Nanobody variants against a DUF2789 domain-containing protein

The nanobody covered a mostly helical surface of a DUF2789 domain-containing protein from Pseudomonadota. One helix presented an acidic run of Glu65, Glu66, Asp68 and Glu69, followed by Ala71, Cys72, Arg73 and Ser75, with Arg76 just beyond. The site also took in a helical stretch bearing Arg54, Leu57 and Glu58, and the region around Ala38 and Leu39. All structures and binding changes described here came from computation, and none was measured in an experiment.

Target sequence: MDTSPHNFAALFKQLGLPNSHQEIDAFLAAHRLADGQALADAPFWNAAQAEFLREALEEDSDWAEEVDELACRLSR

Starting nanobody, numbered sequentially along the chain: EVQLLESGGGEVQPGGSLRLSCAASGFTHRTLASSWYRQAPGKQREWVSEIFSTGRTYYAESVKGRFTISRDNAKNTLYLQMSSLRAEDTAVYYCAKLDRVTLYTYKRHWGQGTLVTVKP

Here is the predicted structure of the unmutated complex.
Amino acid sequence: MDTSPHNFAALFKQLGLPNSHQEIDAFLAAHRLADGQALADAPFWNAAQAEFLREALEEDSDWAEEVDELACRLSR
Amino acid sequence: EVQLLESGGGEVQPGGSLRLSCAASGFTHRTLASSWYRQAPGKQREWVSEIFSTGRTYYAESVKGRFTISRDNAKNTLYLQMSSLRAEDTAVYYCAKLDRVTLYTYKRHWGQGTLVTVKP
């Protein structure tokens, strides 16, 4: 099955976060979105990270699918 | 509002297989992901598997290689094929859909659950 040209590791790298499989899993285990909480408003982002996430969704960028996936996985 | 109804639960012996179904009906806006969760007696609900709108699938480590999530868009139905079942898989299984409610916010809708019991 084809994947998008962006992937979760690339998203984490873009956010300036550790991006190995293990490091991504650790991040997702350590942080959660509350039901109804906006992804970019979560307290664990710095300002640049929050702006990137907001713009990716607002502009429907090539990142939007991975950003939605990030939100989904943080909501688990 | 979307309504989710799970079916296919039952009793099986260890090593057995079951296929769970989740029929969705009602109004949905932007479903991003459909997923299965489970809750064993006395434990917190845990995520099991997920299929994203793009078709990408993910599995909890405890079920990887044994469970397969799939969907049939024509029937608006989500499936979980479970094989090599173990006693620790005994739980009520719930399907869920994650919708984007606003540009920035998400809501998860839940079914009522179907019981899977793996008896030794």

At the start, the binder's CDR2 faced target residues from Glu65 to Arg76, and its framework Trp47 also lay against Arg76. CDR1 met target Asp68, while CDR3 stretched from target Cys72 across to Gly36 and Glu58.

The variant L98F had a far higher predicted affinity than the starting design. Leucine at this CDR3 position had rested only on target Cys72, whereas phenylalanine spanned Ala71, Cys72 and Ser75. Binder Tyr106 also settled against target Asp68. The three small target side chains probably left room for a broad ring that buried more surface. This variant became the incumbent.

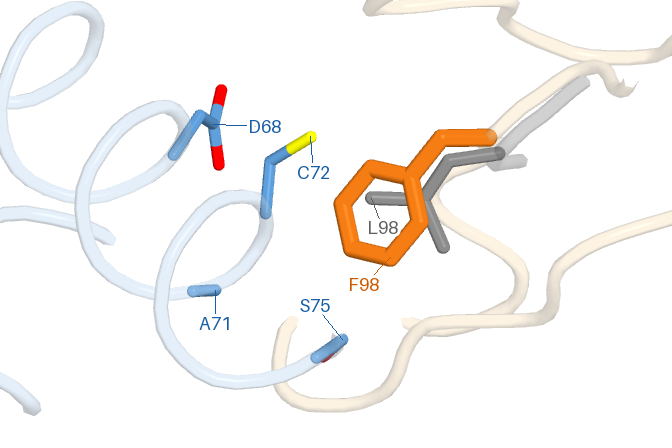
L98F beside target Ala71, Cys72 and Ser75, with the old side chain gray, the new one orange and target residues blue. The close-ups each come from a single predicted structure, whose polar contacts are dashed; the discussion ignores those that don't recur across predictions.

With R100K+Y104Q, both in CDR3, predicted affinity increased again. Lysine kept the salt bridge to target Asp68 and also packed against it. Glutamine gave up tyrosine's contacts with target Glu58, but hydrogen-bonded to the Arg54 backbone and lay against Ala38 and Leu57. Either edit could have improved the fit, and both were carried forward.

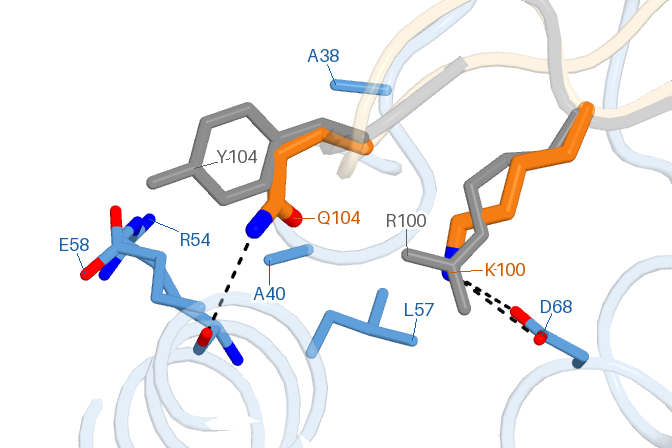
R100K+Y104Q with target Ala38, Arg54, Leu57, Glu58 and Asp68.

R56K+Q104Y left predicted affinity about unchanged. In CDR2, lysine bridged to target Glu66 and Glu69 as arginine had, suggesting that either positive charge would serve. The restored tyrosine traded the hydrogen bond to the target's Arg54 backbone for one to Glu58. The incumbent stayed.

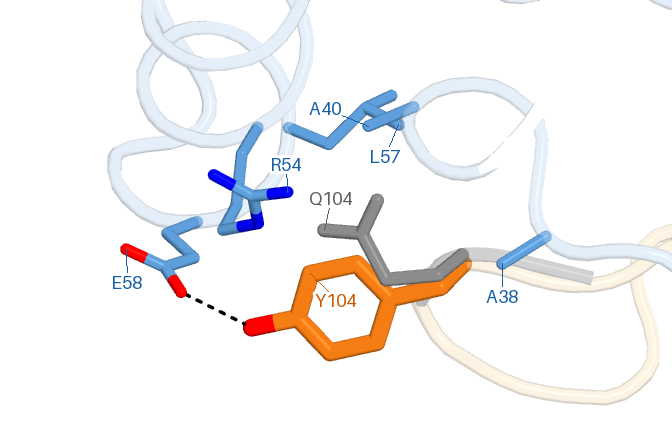
Q104Y near target Arg54, Leu57 and Glu58.

R30G+F52L+Q104F+Y106V was expected to be a much weaker binder and was dropped. Binder Tyr106 had hydrogen-bonded to target Asp68 and, through its backbone, to Gly36, while packing against Leu33, Asp68 and Ala71. Valine scarcely reached the target. Leucine at 52 lost target Cys72, phenylalanine at 104 lost the bond to the Arg54 backbone, and glycine at 30 removed a glancing CDR1 contact with Asp68. Binder Phe98 also came away from target Ala71 and Cys72. Shortening residue 106 was a plausible cause, though it was never tested alone.

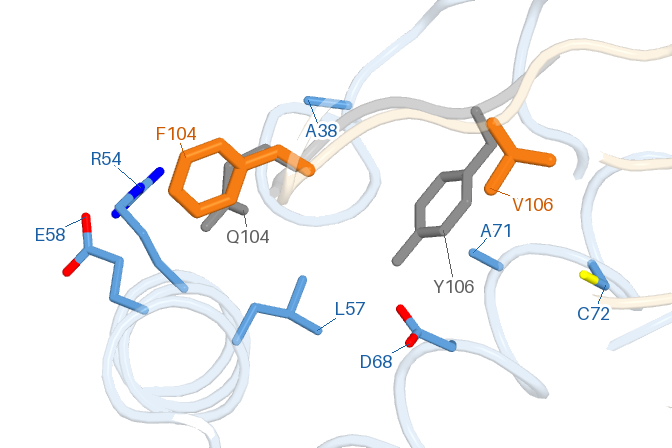
Q104F+Y106V among target Arg54, Leu57, Glu58, Asp68 and Ala71.

The calculation favored L32I+R56K+T57I+D99V over the incumbent. Isoleucine in CDR1 lay against target Asp68 as leucine had, and lysine preserved the salt bridges to Glu66 and Glu69. Binder positions 57 in CDR2 and 99 in CDR3 had no persistent target contact before or after. The contacts did not explain the gain. All four edits passed into the new incumbent.

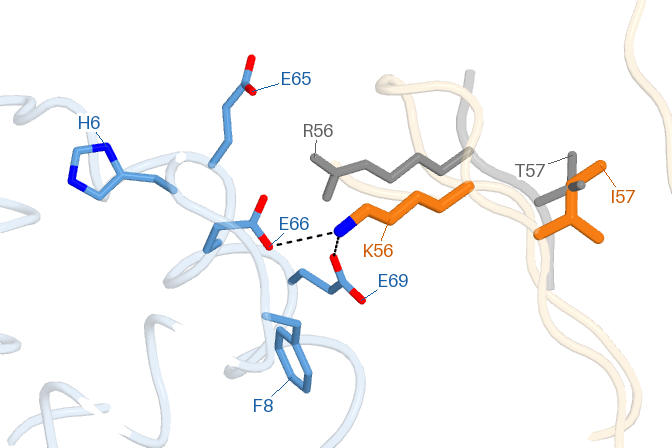
R56K+T57I with target Glu65, Glu66 and Glu69.

Predicted affinity decreased sharply with F52I+K56P+F98P+R108K. No reliable bound structure emerged, so the new contacts were unknown. The edits removed two rings flanking target Cys72, the charge paired with Glu66 and Glu69, and a CDR3 arginine that had hydrogen-bonded to the Cys72 backbone. The prolines may also have distorted their loops, since proline restricts the backbone and lacks an amide hydrogen. None of the edits was kept.

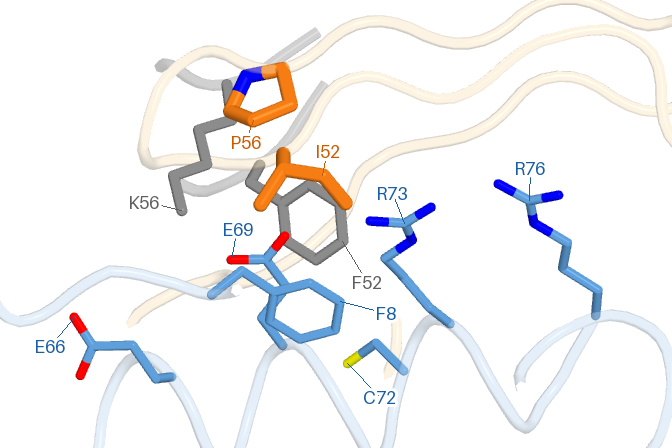
F52I+K56P with target Glu66, Glu69, Cys72 and Arg73.

E50Q+T54S+F98Y+K100R was disfavored by the calculation. Neutral glutamine at CDR2 position 50 lost the salt bridge to target Arg76. Serine exchanged packing on target Glu65 for a hydrogen bond to Glu69, which binder Tyr58 no longer contacted. Arginine kept the bridge to target Asp68 without lysine's packing. Tyrosine at 98 retained the ring contacts and added hydrogen bonds to target Ser75 and the Ala71 backbone. The new bonds may not have repaid the lost charge pair or the cost of burying a hydroxyl, and the incumbent stood.

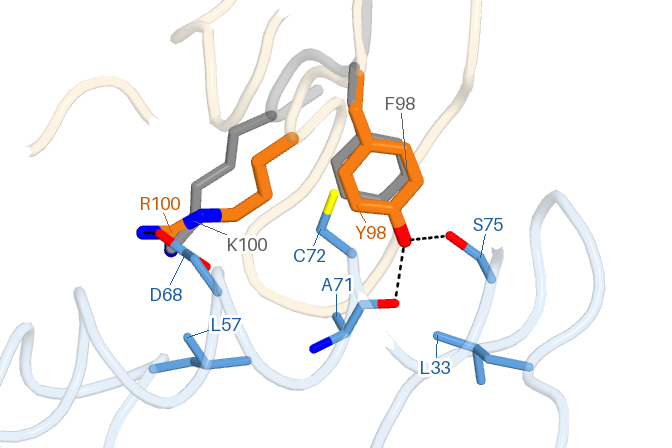
F98Y+K100R beside target Asp68, Ala71, Cys72 and Ser75.

Y58A made little difference to predicted affinity and was not adopted. This CDR2 tyrosine had packed against and hydrogen-bonded to target Glu69 and Arg73, while alanine only brushed Arg76. The ring's contacts apparently added little net benefit, perhaps because those charged target groups were equally well served by water.

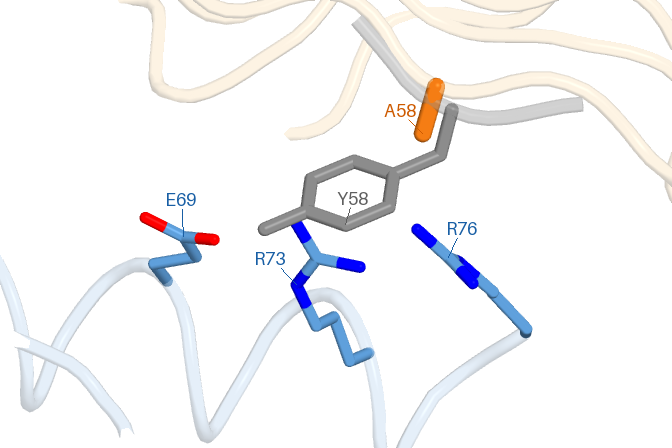
Y58A with target Glu69, Arg73 and Arg76.

For Q104W, predicted affinity was comparable to the incumbent's. Tryptophan kept the packing on target Arg54 and Leu57, reached Glu58 and made a backbone hydrogen bond with Leu39, but lost the bond to the Arg54 backbone. These changes may have offset one another, and glutamine remained.

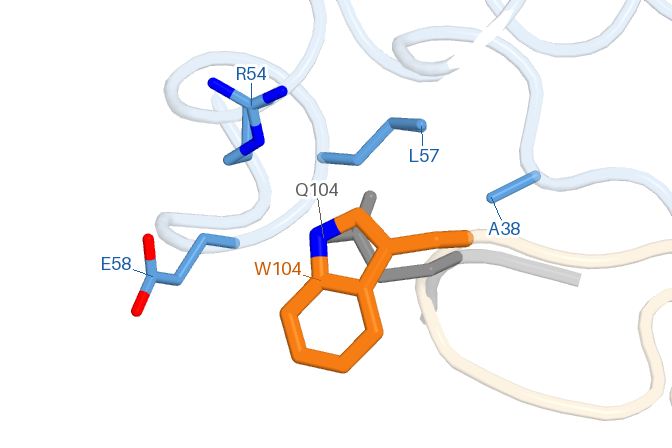
Q104W near target Ala38, Arg54, Leu57 and Glu58.

Q104Y+Y106W was neither favored nor disfavored by the calculation. Tyrosine at 104 again turned from target Arg54 and Leu57 to Glu58. Tryptophan at 106 preserved the hydrogen bond to target Asp68 and the packing on Asp68 and Ala71, adding contacts with Gly36, Leu39 and Leu57. Another aromatic hydrogen-bond donor thus seemed an adequate substitute, but the incumbent was retained.

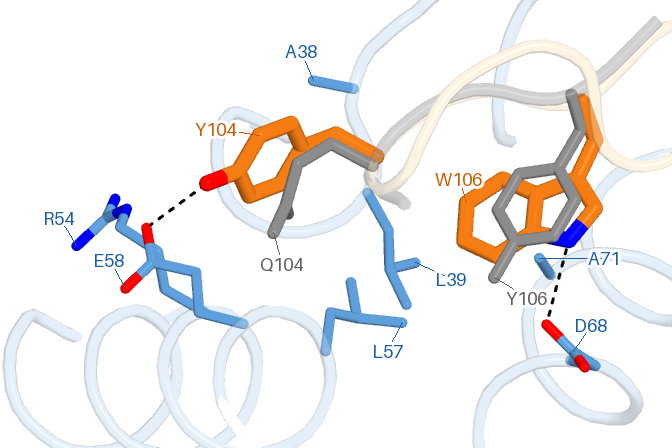
Q104Y+Y106W among target Leu39, Leu57, Glu58, Asp68 and Ala71.

F52L alone was expected to bind about as strongly as the incumbent, which stayed. Phenylalanine had covered target Glu69, Cys72 and Arg73, whereas leucine kept only Glu69. The ring appeared dispensable here, which suggested that this edit alone had not caused the large predicted loss when it accompanied Y106V.

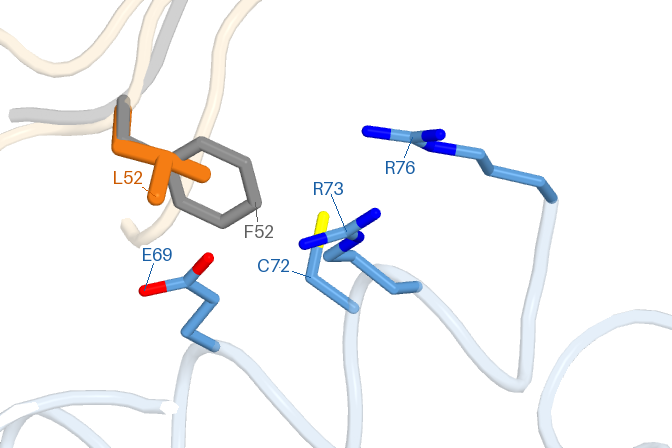
F52L with target Glu69, Cys72 and Arg73.

Predicted affinity held steady with L103V+Q104L. Valine at CDR3 position 103 lay against target Glu58, which leucine had only grazed. Leucine at 104 packed on target Leu57 and Glu58 without the bond to Arg54, further evidence that this bond was optional. Neither edit was carried forward.

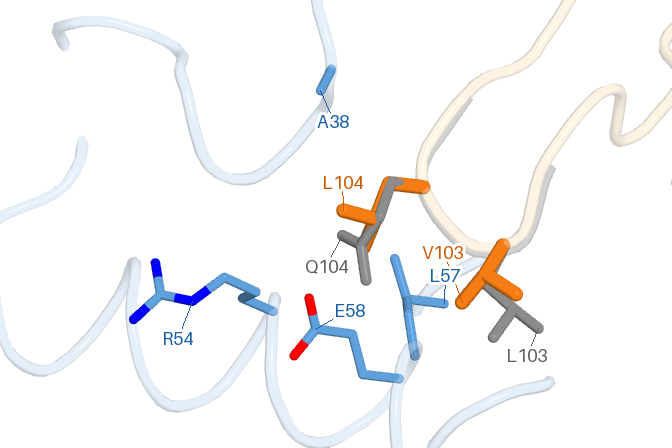
L103V+Q104L beside target Arg54, Leu57 and Glu58.

R108L was expected neither to enhance nor to reduce affinity appreciably. Leucine lost arginine's hydrogen bond to the target's Cys72 backbone and only skimmed Asp35 and Ser75. Binder Tyr37 gained contact with target Arg76, possibly compensating. Arginine stayed in place.

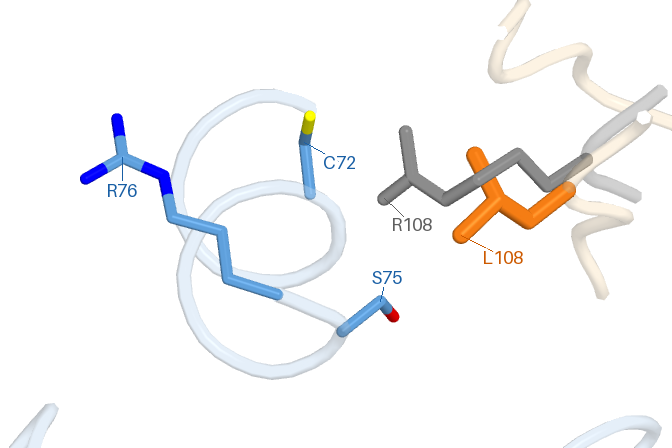
R108L near target Cys72, Ser75 and Arg76.

L103V+Q104Y gave much the same predicted affinity as the incumbent and was set aside. Valine now rested on target Leu57, while tyrosine left Arg54 and Leu57 to hydrogen-bond to Glu58. The two binder positions seemed able to share this patch in several equivalent ways.

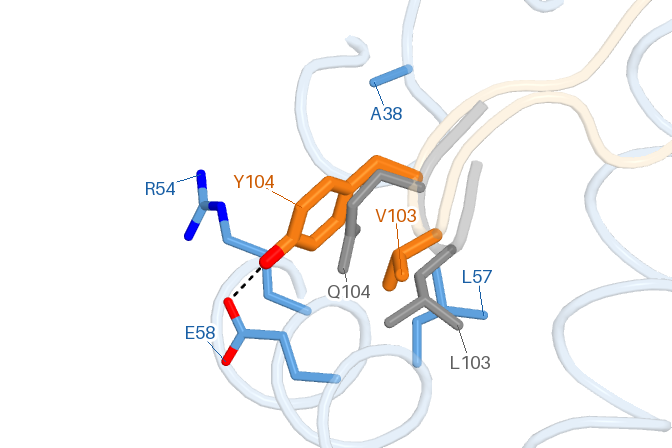
L103V+Q104Y with target Ala38, Arg54, Leu57 and Glu58.

F52Y+K56R+F98S+L103I was expected to reduce affinity greatly and was discarded. Tyrosine at 52 kept phenylalanine's contacts, arginine added a salt bridge to target Asp2, and isoleucine packed on Glu58. Serine at 98, however, gave up the ring's coverage of target Ala71, Cys72 and Ser75 for a marginal touch on Cys72. Binder Gln104 also lost its bond to target Arg54. Removal of the ring at 98 was the likeliest cause, given the effect of L98F alone.

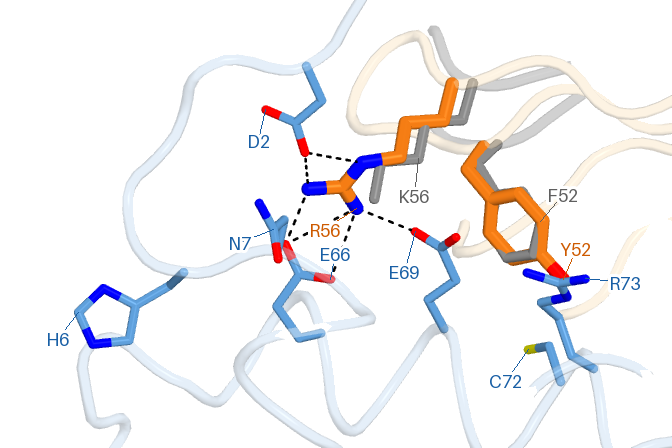
F52Y+K56R among target Asp2, Glu66, Glu69, Cys72 and Arg73.

With T54S+L103V+Q104H+Y106W, predicted affinity was essentially unaltered. Serine loosened the contact with target Glu65, valine packed on Leu57 and Glu58, and histidine hydrogen-bonded to Glu58 instead of Arg54. Tryptophan again maintained tyrosine's hold on target Asp68 and Ala71 while reaching nearby leucines. The extra surface brought no evident advantage, and the incumbent remained.

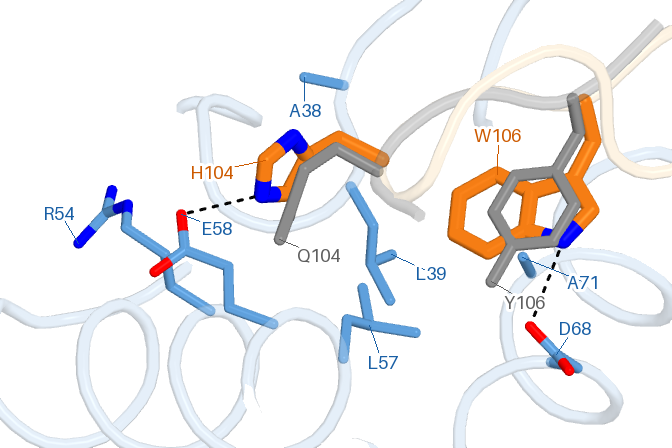
Q104H+Y106W with target Leu39, Leu57, Glu58, Asp68 and Ala71.

The best design overall was L32I+R56K+T57I+L98F+D99V+R100K+Y104Q, with a confidently modelled interface and a far higher predicted affinity than the start.

Final sequence: EVQLLESGGGEVQPGGSLRLSCAASGFTHRTIASSWYRQAPGKQREWVSEIFSTGKIYYAESVKGRFTISRDNAKNTLYLQMSSLRAEDTAVYYCAKFVKVTLQTYKRHWGQGTLVTVKP

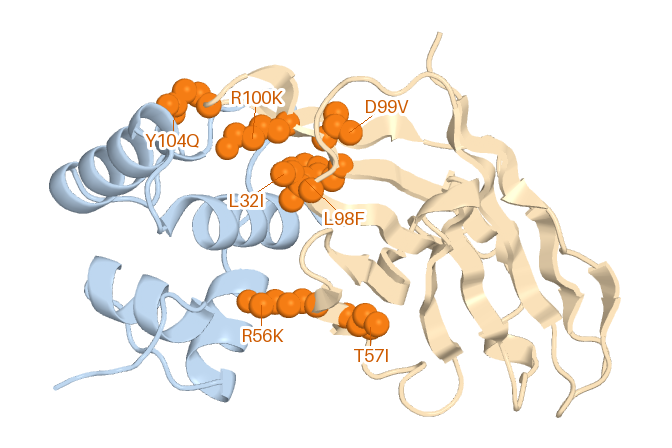
The final complex, with the target pale blue, the binder pale orange and side chains that differ from the start as orange spheres.

Above all, the predictions favored phenylalanine at binder position 98, spread across target Ala71, Cys72 and Ser75. Favored designs also had an aromatic hydrogen-bond donor at 106 against target Asp68 and Ala71, with tryptophan apparently able to replace tyrosine. They matched the target's charges with lysine or arginine at 56 for Glu66 and Glu69, a positive residue at 100 (lysine in the best design) for Asp68, and glutamate at 50 for Arg76, although these positions were never edited alone. Binder Ile32, Ile57 and Val99 were favored only as a group with Lys56.

Positions 103 and 104 tolerated several side chains, and F52L, Y58A and R108L were each roughly neutral. The combinations to avoid, by prediction, were those that put serine or proline at 98, shrank 106 to valine, placed proline at 56, or neutralized 50 alongside tyrosine at 98.